Side-chain substitutions in a minibinder against a HicA family toxin

The site on this target, a type II toxin-antitoxin system HicA family toxin from Calditrichota, poses a mixed chemical problem. Aliphatic strand residues and an aromatic loop lie beside arginines and exposed backbone, so a partner must cover nonpolar surface while satisfying charges and hydrogen bonds. Every structure and binding outcome here comes from computation rather than experiment.

Target sequence: MPESAVTRIPRIEHRKVLKAFRALGYSEDLNTPDITVLRQNAFPFRRITIPNNPAISTELIRLYLLDLKIDFEVFYNFLEAEKP

Starting binder, 93 residues: MKRLIKKFEKNLKKLLKKVKKGTASSEDYAIVFMLAQKVFNEAADSISEKKAEKLDKKAGKFLNVLAKRPLNKKKLKKAAKEMLDLVEEFLNQ

Predicted complex (target, then binder):
Amino acid sequence: MPESAVTRIPRIEHRKVLKAFRALGYSEDLNTPDITVLRQNAFPFRRITIPNNPAISTELIRLYLLDLKIDFEVFYNFLEAEKP
Amino acid sequence: MKRLIKKFEKNLKKLLKKVKKGTASSEDYAIVFMLAQKVFNEAADSISEKKAEKLDKKAGKFLNVLAKRPLNKKKLKKAAKEMLDLVEEFLNQ
Repeated sequence: MPESAVTRIPRIEHRKVLKAFRALGYSEDLNTPDITVLRQNAFPFRRITIPNNPAISTELIRLYLLDLKIDFEVFYNFLEAEKP
Repeated sequence: MKRLIKKFEKNLKKLLKKVKKGTASSEDYAIVFMLAQKVFNEAADSISEKKAEKLDKKAGKFLNVLAKRPLNKKKLKKAAKEMLDLVEEFLNQ
């Protein structure tokens, strides 16, 4: 039995992912039917490509955060704060 | 960086061949998006803010051309060359 299916939400809604990155200083650089590219507003202007699935796997988000040098706790705190 | 650029160029050529044959998949495009992103992010971490601003514009142009359908092969090759020329210029300083 996979632990992610039992103990954690395995996917995060696409809109919430974009909102969390927006709070982290990213904005939408490019939108297509298949992908959204986010760009860091400040130097070094890192970019990240997010698939336009309705929900994004938490595992994929972890890889993104590692590449962008963003702390998991910081990102997930923004995610929790954005829930009404 | 040379290995990453070669990997990007190889996958770009593979994508263009598949586009010509009508067999390109969303995965083929995604690989090129991700490799271009990795090239840009790694180079930008190693250069000054002013140089990163110039590279950012060329990377954005490449991604915009890559995203358009139908894919314009000539524009994509030109945008890739412009981005990679800056990467090589700035990292050789």

The binder engages through its second and third helices. Its Gln37 and Asn41 hydrogen-bond to a target strand, its Lys38, Asp45 and Asp56 form salt bridges, and its Phe33 and Phe40 supply aromatic packing. Each step modifies the incumbent, the best design so far, and is compared with it.

Step 1. The K38V/D56R variant's predicted affinity sinks below the incumbent's. Binder Lys38 pairs with target Asp67, and binder Asp56 with target Arg39 and Arg47. Valine removes one charge and arginine reverses the other, plausibly repelling the target's arginines. The variant has no reliable placement, and the two effects cannot be separated.

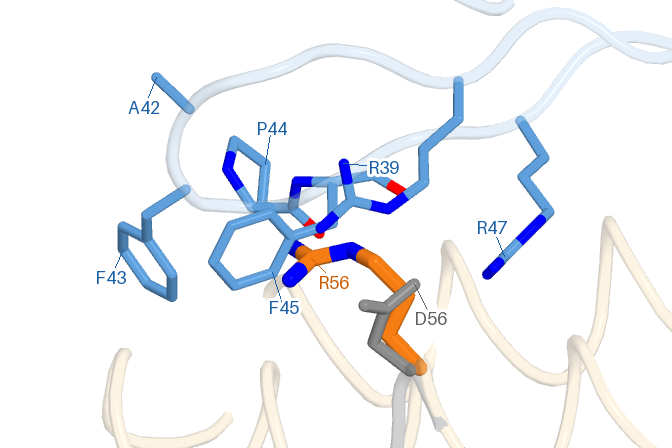
D56R, overlaid on the earlier pose near target Arg39, Phe45 and Arg47, with the old side chain gray, the new one orange and target residues blue. The close-ups each come from a single predicted structure, whose polar contacts are dashed; a bond that most other predictions lack is treated as absent in the text.

Step 2. The predicted consequence of L63T is essentially preserved binding. Leu63, in the binder's third helix, only grazes target Leu30, Val37 and Arg47, and threonine grazes Asp29 and Leu30. Binder Phe33 gains contact with target Leu30, while the backbone of binder Asp56 loses a hydrogen bond to target Arg47. The position appears peripheral, and leucine stays.

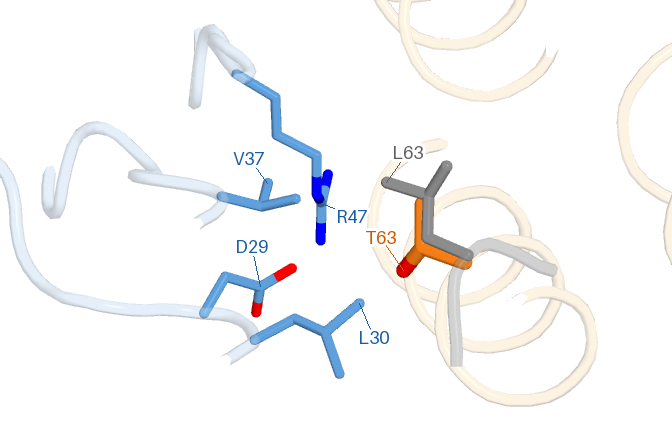
L63T beside target Asp29, Leu30, Val37 and Arg47.

Step 3. If I47W is engineered into the binder, the target is expected to find it a largely unchanged partner. Isoleucine and tryptophan at this binder loop position both merely brush target Phe43, so the indole buys little new interface. Binder Phe33 again picks up target Leu30, but the incumbent stands.

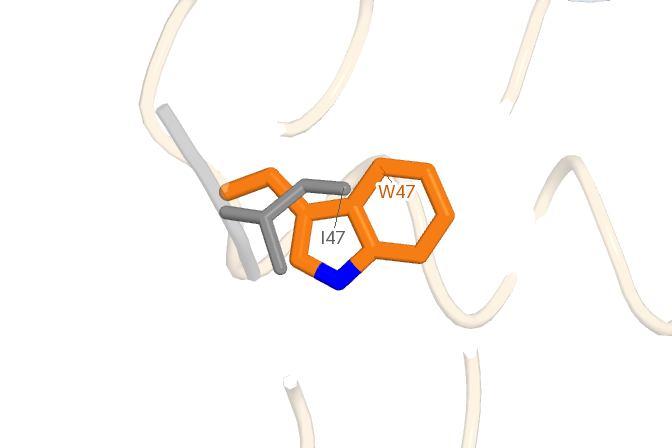
I47W, with no target residue close enough to be drawn.

Step 4. By the model's reckoning, D45Y/L63W is a weaker binder than the incumbent. Tyrosine removes the carboxylate through which binder Asp45 bridges target Arg46 and Lys69, while tryptophan adds bulk at the periphery. Either could be responsible, and the pose is too uncertain to assign new contacts.

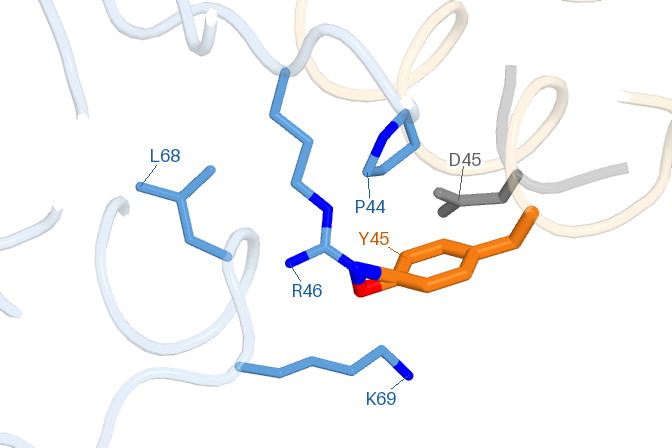
D45Y near target Pro44, Arg46, Leu68 and Lys69.

Step 5. The L63V/A67L change seems to hurt predicted binding badly. Binder Ala67 rests against target Leu30, where leucine may not fit. Since position 63 tolerates threonine, which resembles valine in shape, crowding at 67 is the likelier cause, but no dependable pose or single substitution confirms it.

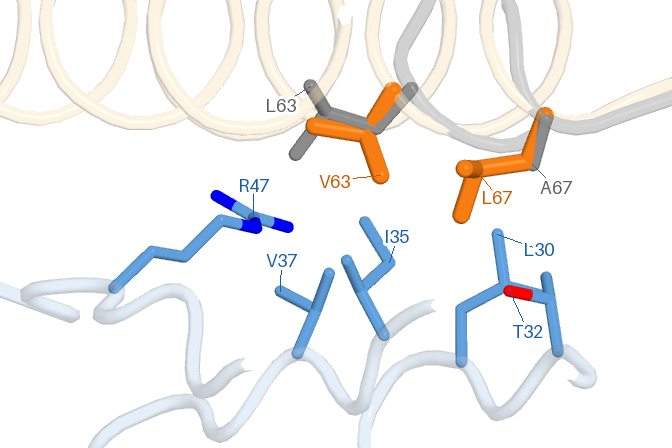
A67L and L63V near target Leu30, Thr32, Ile35 and Val37.

Step 6. If A44V/E49D is introduced, binding is predicted to weaken. Binder Val44 packs against target Pro44, which alanine only skims, and binder Asp49 retains the glutamate's contact with target Phe43. The shifts at binder Phe33 and Asp56 repeat those of the neutral second step, so contacts explain little. Both new residues favor helices less, which may matter.

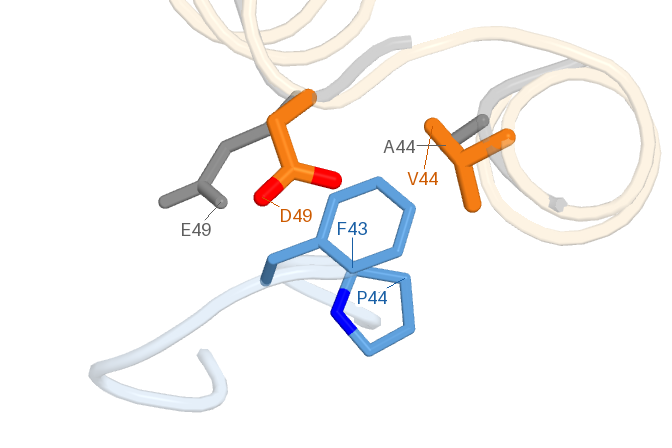
A44V and E49D beside target Phe43 and Pro44.

Step 7. The N41W variant's predicted affinity falls far below the incumbent's. Binder Asn41, in the second helix, lies against target Arg46 and hydrogen-bonds to the backbone of Arg47. An indole probably cannot reproduce that compact polar fit, and the model finds no convincing way to dock the variant.

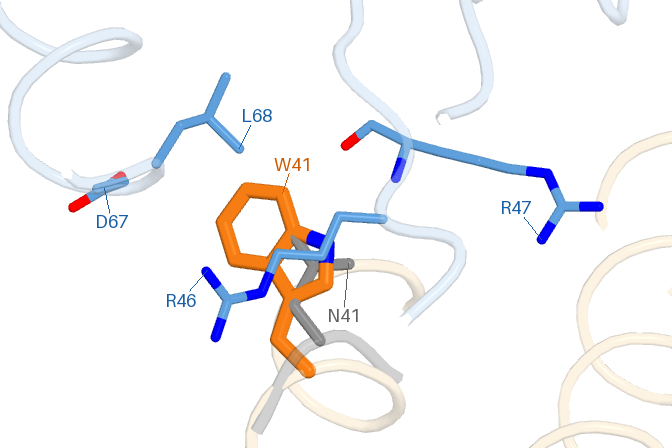
N41W near target Arg46, Arg47, Asp67 and Leu68.

Step 8. The predicted consequence of A30K/E53K is strengthened binding. Binder Ala30 has no persistent target contact, whereas lysine reaches target Ile35, presumably with its methylene chain. Binder Lys53 lies on target Phe45 as the glutamate did. The gain comes despite loss of the backbone hydrogen bond from binder Asp56 to target Arg47, and the pair becomes part of a new incumbent.

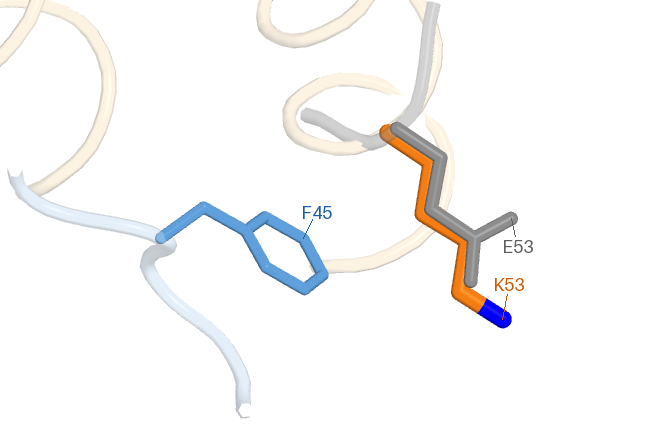
E53K beside target Phe45.

Step 9. If Q37D is engineered into the binder, the target is expected to find it a much tighter partner. Like glutamine, binder Asp37 packs against target Arg47 and Ile48 and hydrogen-bonds to both the backbone and side chain of Thr49. Binder Phe33 also settles against that threonine. The contacts change little, but a shorter, charged acceptor may bond more firmly and complement the nearby arginine. Asp37 is carried forward.

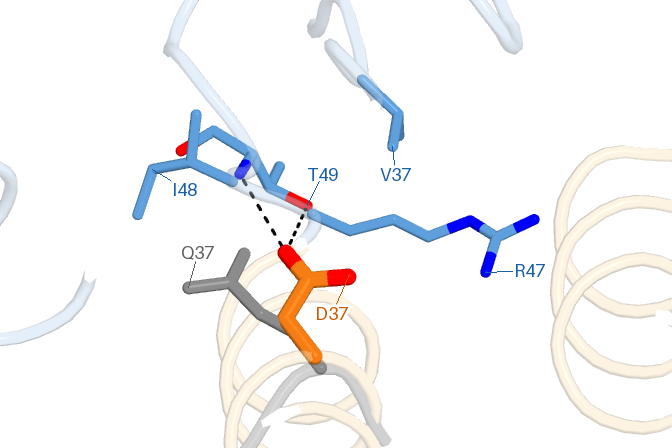
Q37D among target Val37, Arg47, Ile48 and Thr49.

Step 10. By the model's reckoning, F40H binds about as well as the incumbent. Binder Phe40 packs against target Phe45, whereas histidine makes only glancing contact from Pro44 to Arg47. Binder Asp56 regains its backbone hydrogen bond to target Arg47, possibly offsetting the lost packing. Phenylalanine is retained.

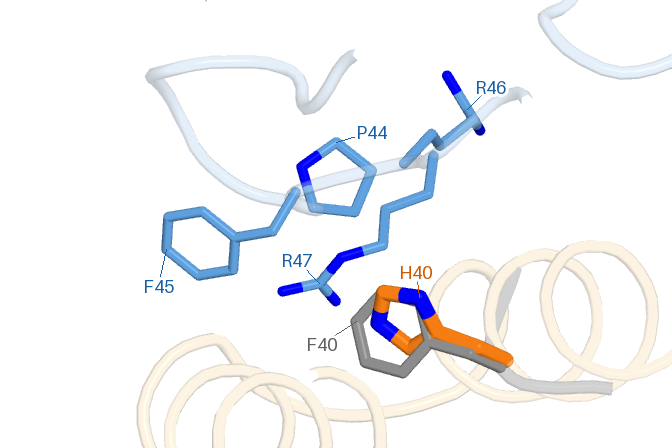
F40H beside target Pro44, Phe45, Arg46 and Arg47.

Step 11. The K53E change seems to do next to nothing to predicted binding. Either binder residue lies on target Phe45, suggesting that the aliphatic stem matters more than the charge. This reversion points to Lys30 as the useful half of step 8, although Asp37 is now also present. Lys53 stays.

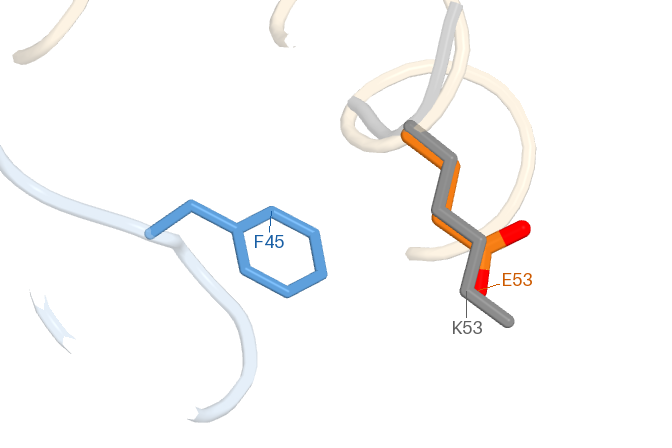
K53E beside target Phe45.

Step 12. If S48I is introduced, binding is predicted to weaken sharply. Serine and isoleucine both make only marginal contact with target Phe43, so the interface does not explain the loss. The binder loop may need a small polar residue to turn into the third helix.

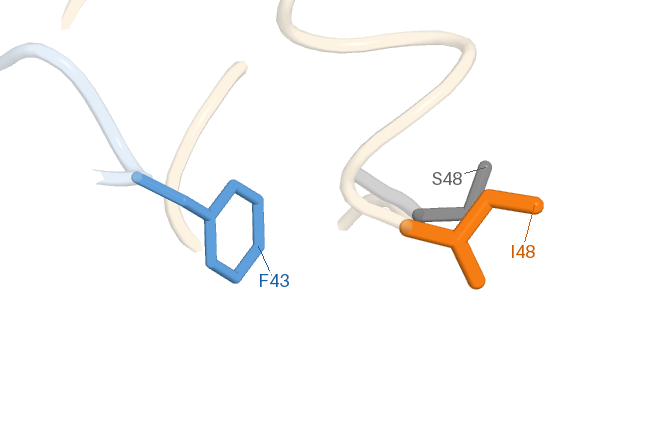
S48I near target Phe43.

Step 13. The F33N variant's predicted affinity drops below the incumbent's. Binder Phe33 covers target Leu30, Ile35, Val37 and Thr49. Asparagine keeps only Thr49, adding a hydrogen bond to it, and binder Met34 also comes into contact there. These gains apparently cannot repay uncovering the aliphatic patch.

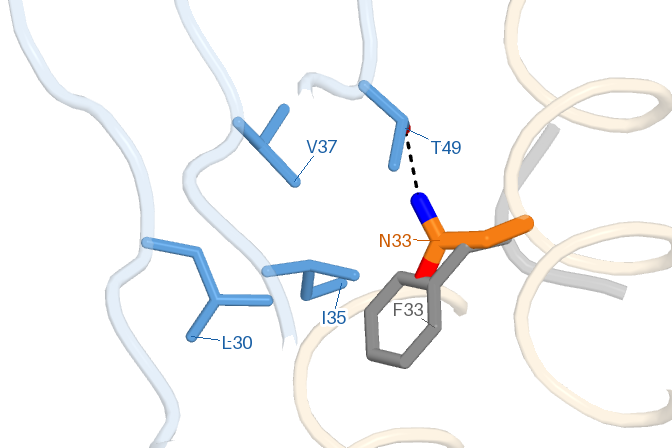
F33N facing target Leu30, Ile35, Val37 and Thr49.

Step 14. The predicted consequence of N41Q/S48D is weakened binding. Binder Gln41 preserves the contact with target Arg46 and the hydrogen bond to the Arg47 backbone, and binder Asp48 remains on the fringe of target Phe43. Unchanged contacts leave the cause open, though the longer amide or the altered loop could introduce strain.

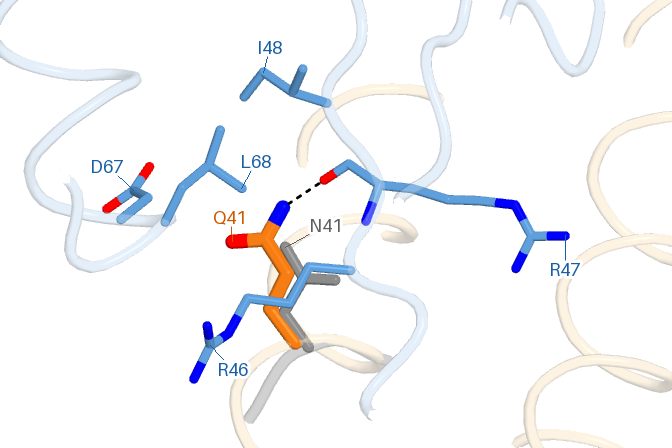
N41Q near target Arg46, Arg47, Ile48 and Asp67.

Step 15. If A44P/E49R is engineered into the binder, the target is expected to find it a looser partner. Binder Ala44 by now rests on target Pro44, a contact that proline forfeits while possibly distorting the second helix. Binder Arg49 still lies against target Phe43, but its charge reversal cannot be ruled out as a contributor.

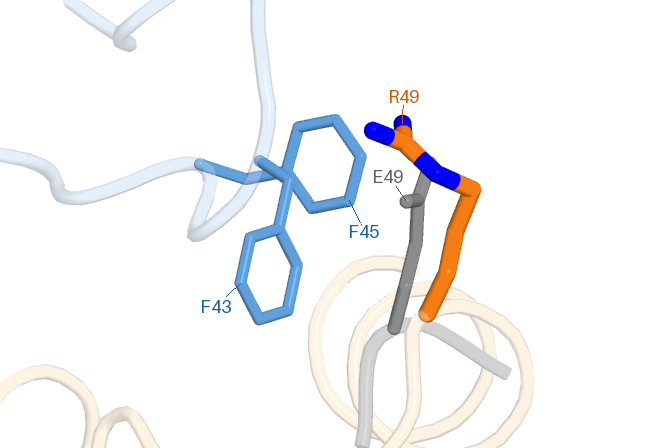
E49R beside target Phe43 and Phe45.

Step 16. By the model's reckoning, F33H/A52I is a weaker binder than the incumbent. Binder His33 keeps target Ile35 and Thr49 but loses Leu30 and Val37. Binder Ile52 adds target Pro44 to the alanine's contacts with Phe43 and Phe45. The result fits a need for nonpolar coverage at 33, as in step 13, although isoleucine may also crowd the target loop.

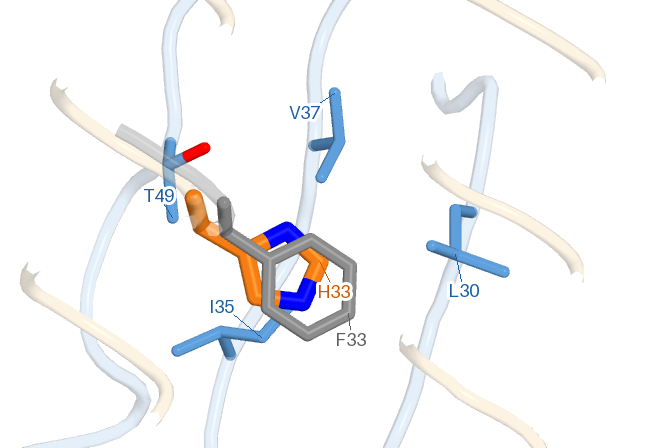
F33H facing target Leu30, Ile35, Val37 and Thr49.

Step 17. The N41L/L63F change seems to hurt predicted binding severely. Binder Leu41 touches target Arg46 and Asp67 but cannot hydrogen-bond to the Arg47 backbone. Binder Phe63 now packs against target Arg47, and binder Asp37 against target Thr49. Burying backbone without its polar partner is a plausible cost, though Phe63 may share the blame.

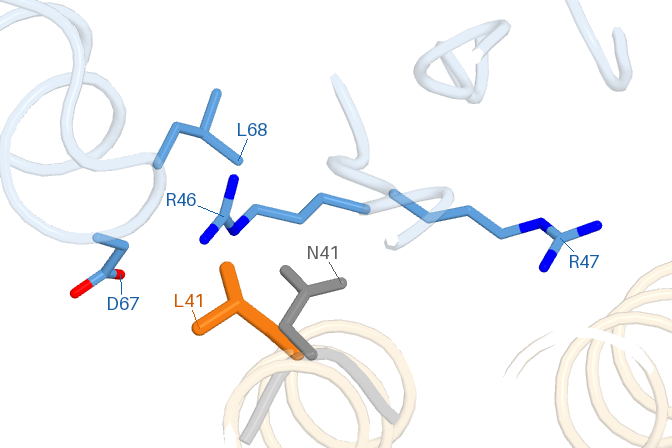
N41L near target Arg46, Arg47, Asp67 and Leu68.

Step 18. If D45S/D56P is introduced, binding is predicted to weaken greatly. Binder Ser45 has no lasting target contact, and the salt bridges from both aspartates to target Arg39, Arg46, Arg47 and Lys69 vanish. The binder adopts another pose, with its Pro56 against target Thr32 and Ile35. Lost charge pairing and a proline within the third helix may both contribute.

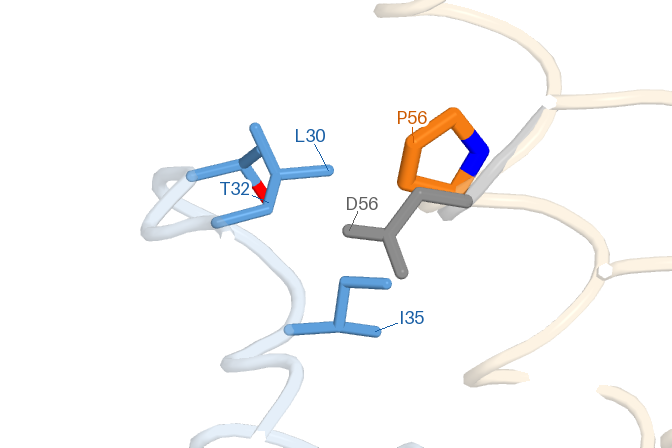
D56P near target Leu30, Thr32 and Ile35, with the old binder overlaid on the new pose.

The best design is the incumbent from step 9, carrying A30K/Q37D/E53K. It is predicted to bind far better than the start, through a confidently modelled interface.

Final binder: MKRLIKKFEKNLKKLLKKVKKGTASSEDYKIVFMLADKVFNEAADSISEKKAKKLDKKAGKFLNVLAKRPLNKKKLKKAAKEMLDLVEEFLNQ

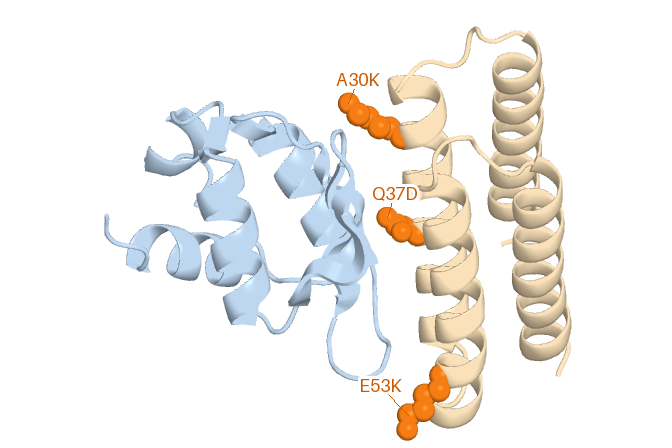
The final complex, with the target pale blue, the binder pale orange and the side chains that differ from the start as orange spheres.

The predictions favor short polar side chains facing the target strand from Arg47 to Thr49: aspartate at binder position 37, the clearest single gain, and asparagine at 41. They favor phenylalanine at 33 over the target's Leu30, Ile35 and Val37, probably assisted by a long side chain at 30. Binder Asp45 and Asp56, facing the target's basic residues, and Lys38, facing target Asp67, are best retained, although they are tested only in paired substitutions.

Along the target's Phe43 to Phe45 loop, the predictions tolerate histidine at binder position 40 and either charge at 53, and extra packing from 44 or 52 brings no evident benefit. They disfavor polar replacements at 33, large nonpolar residues at 41 and departures from serine at 48 and, less certainly, bulk at 67 and proline in the contacting helices.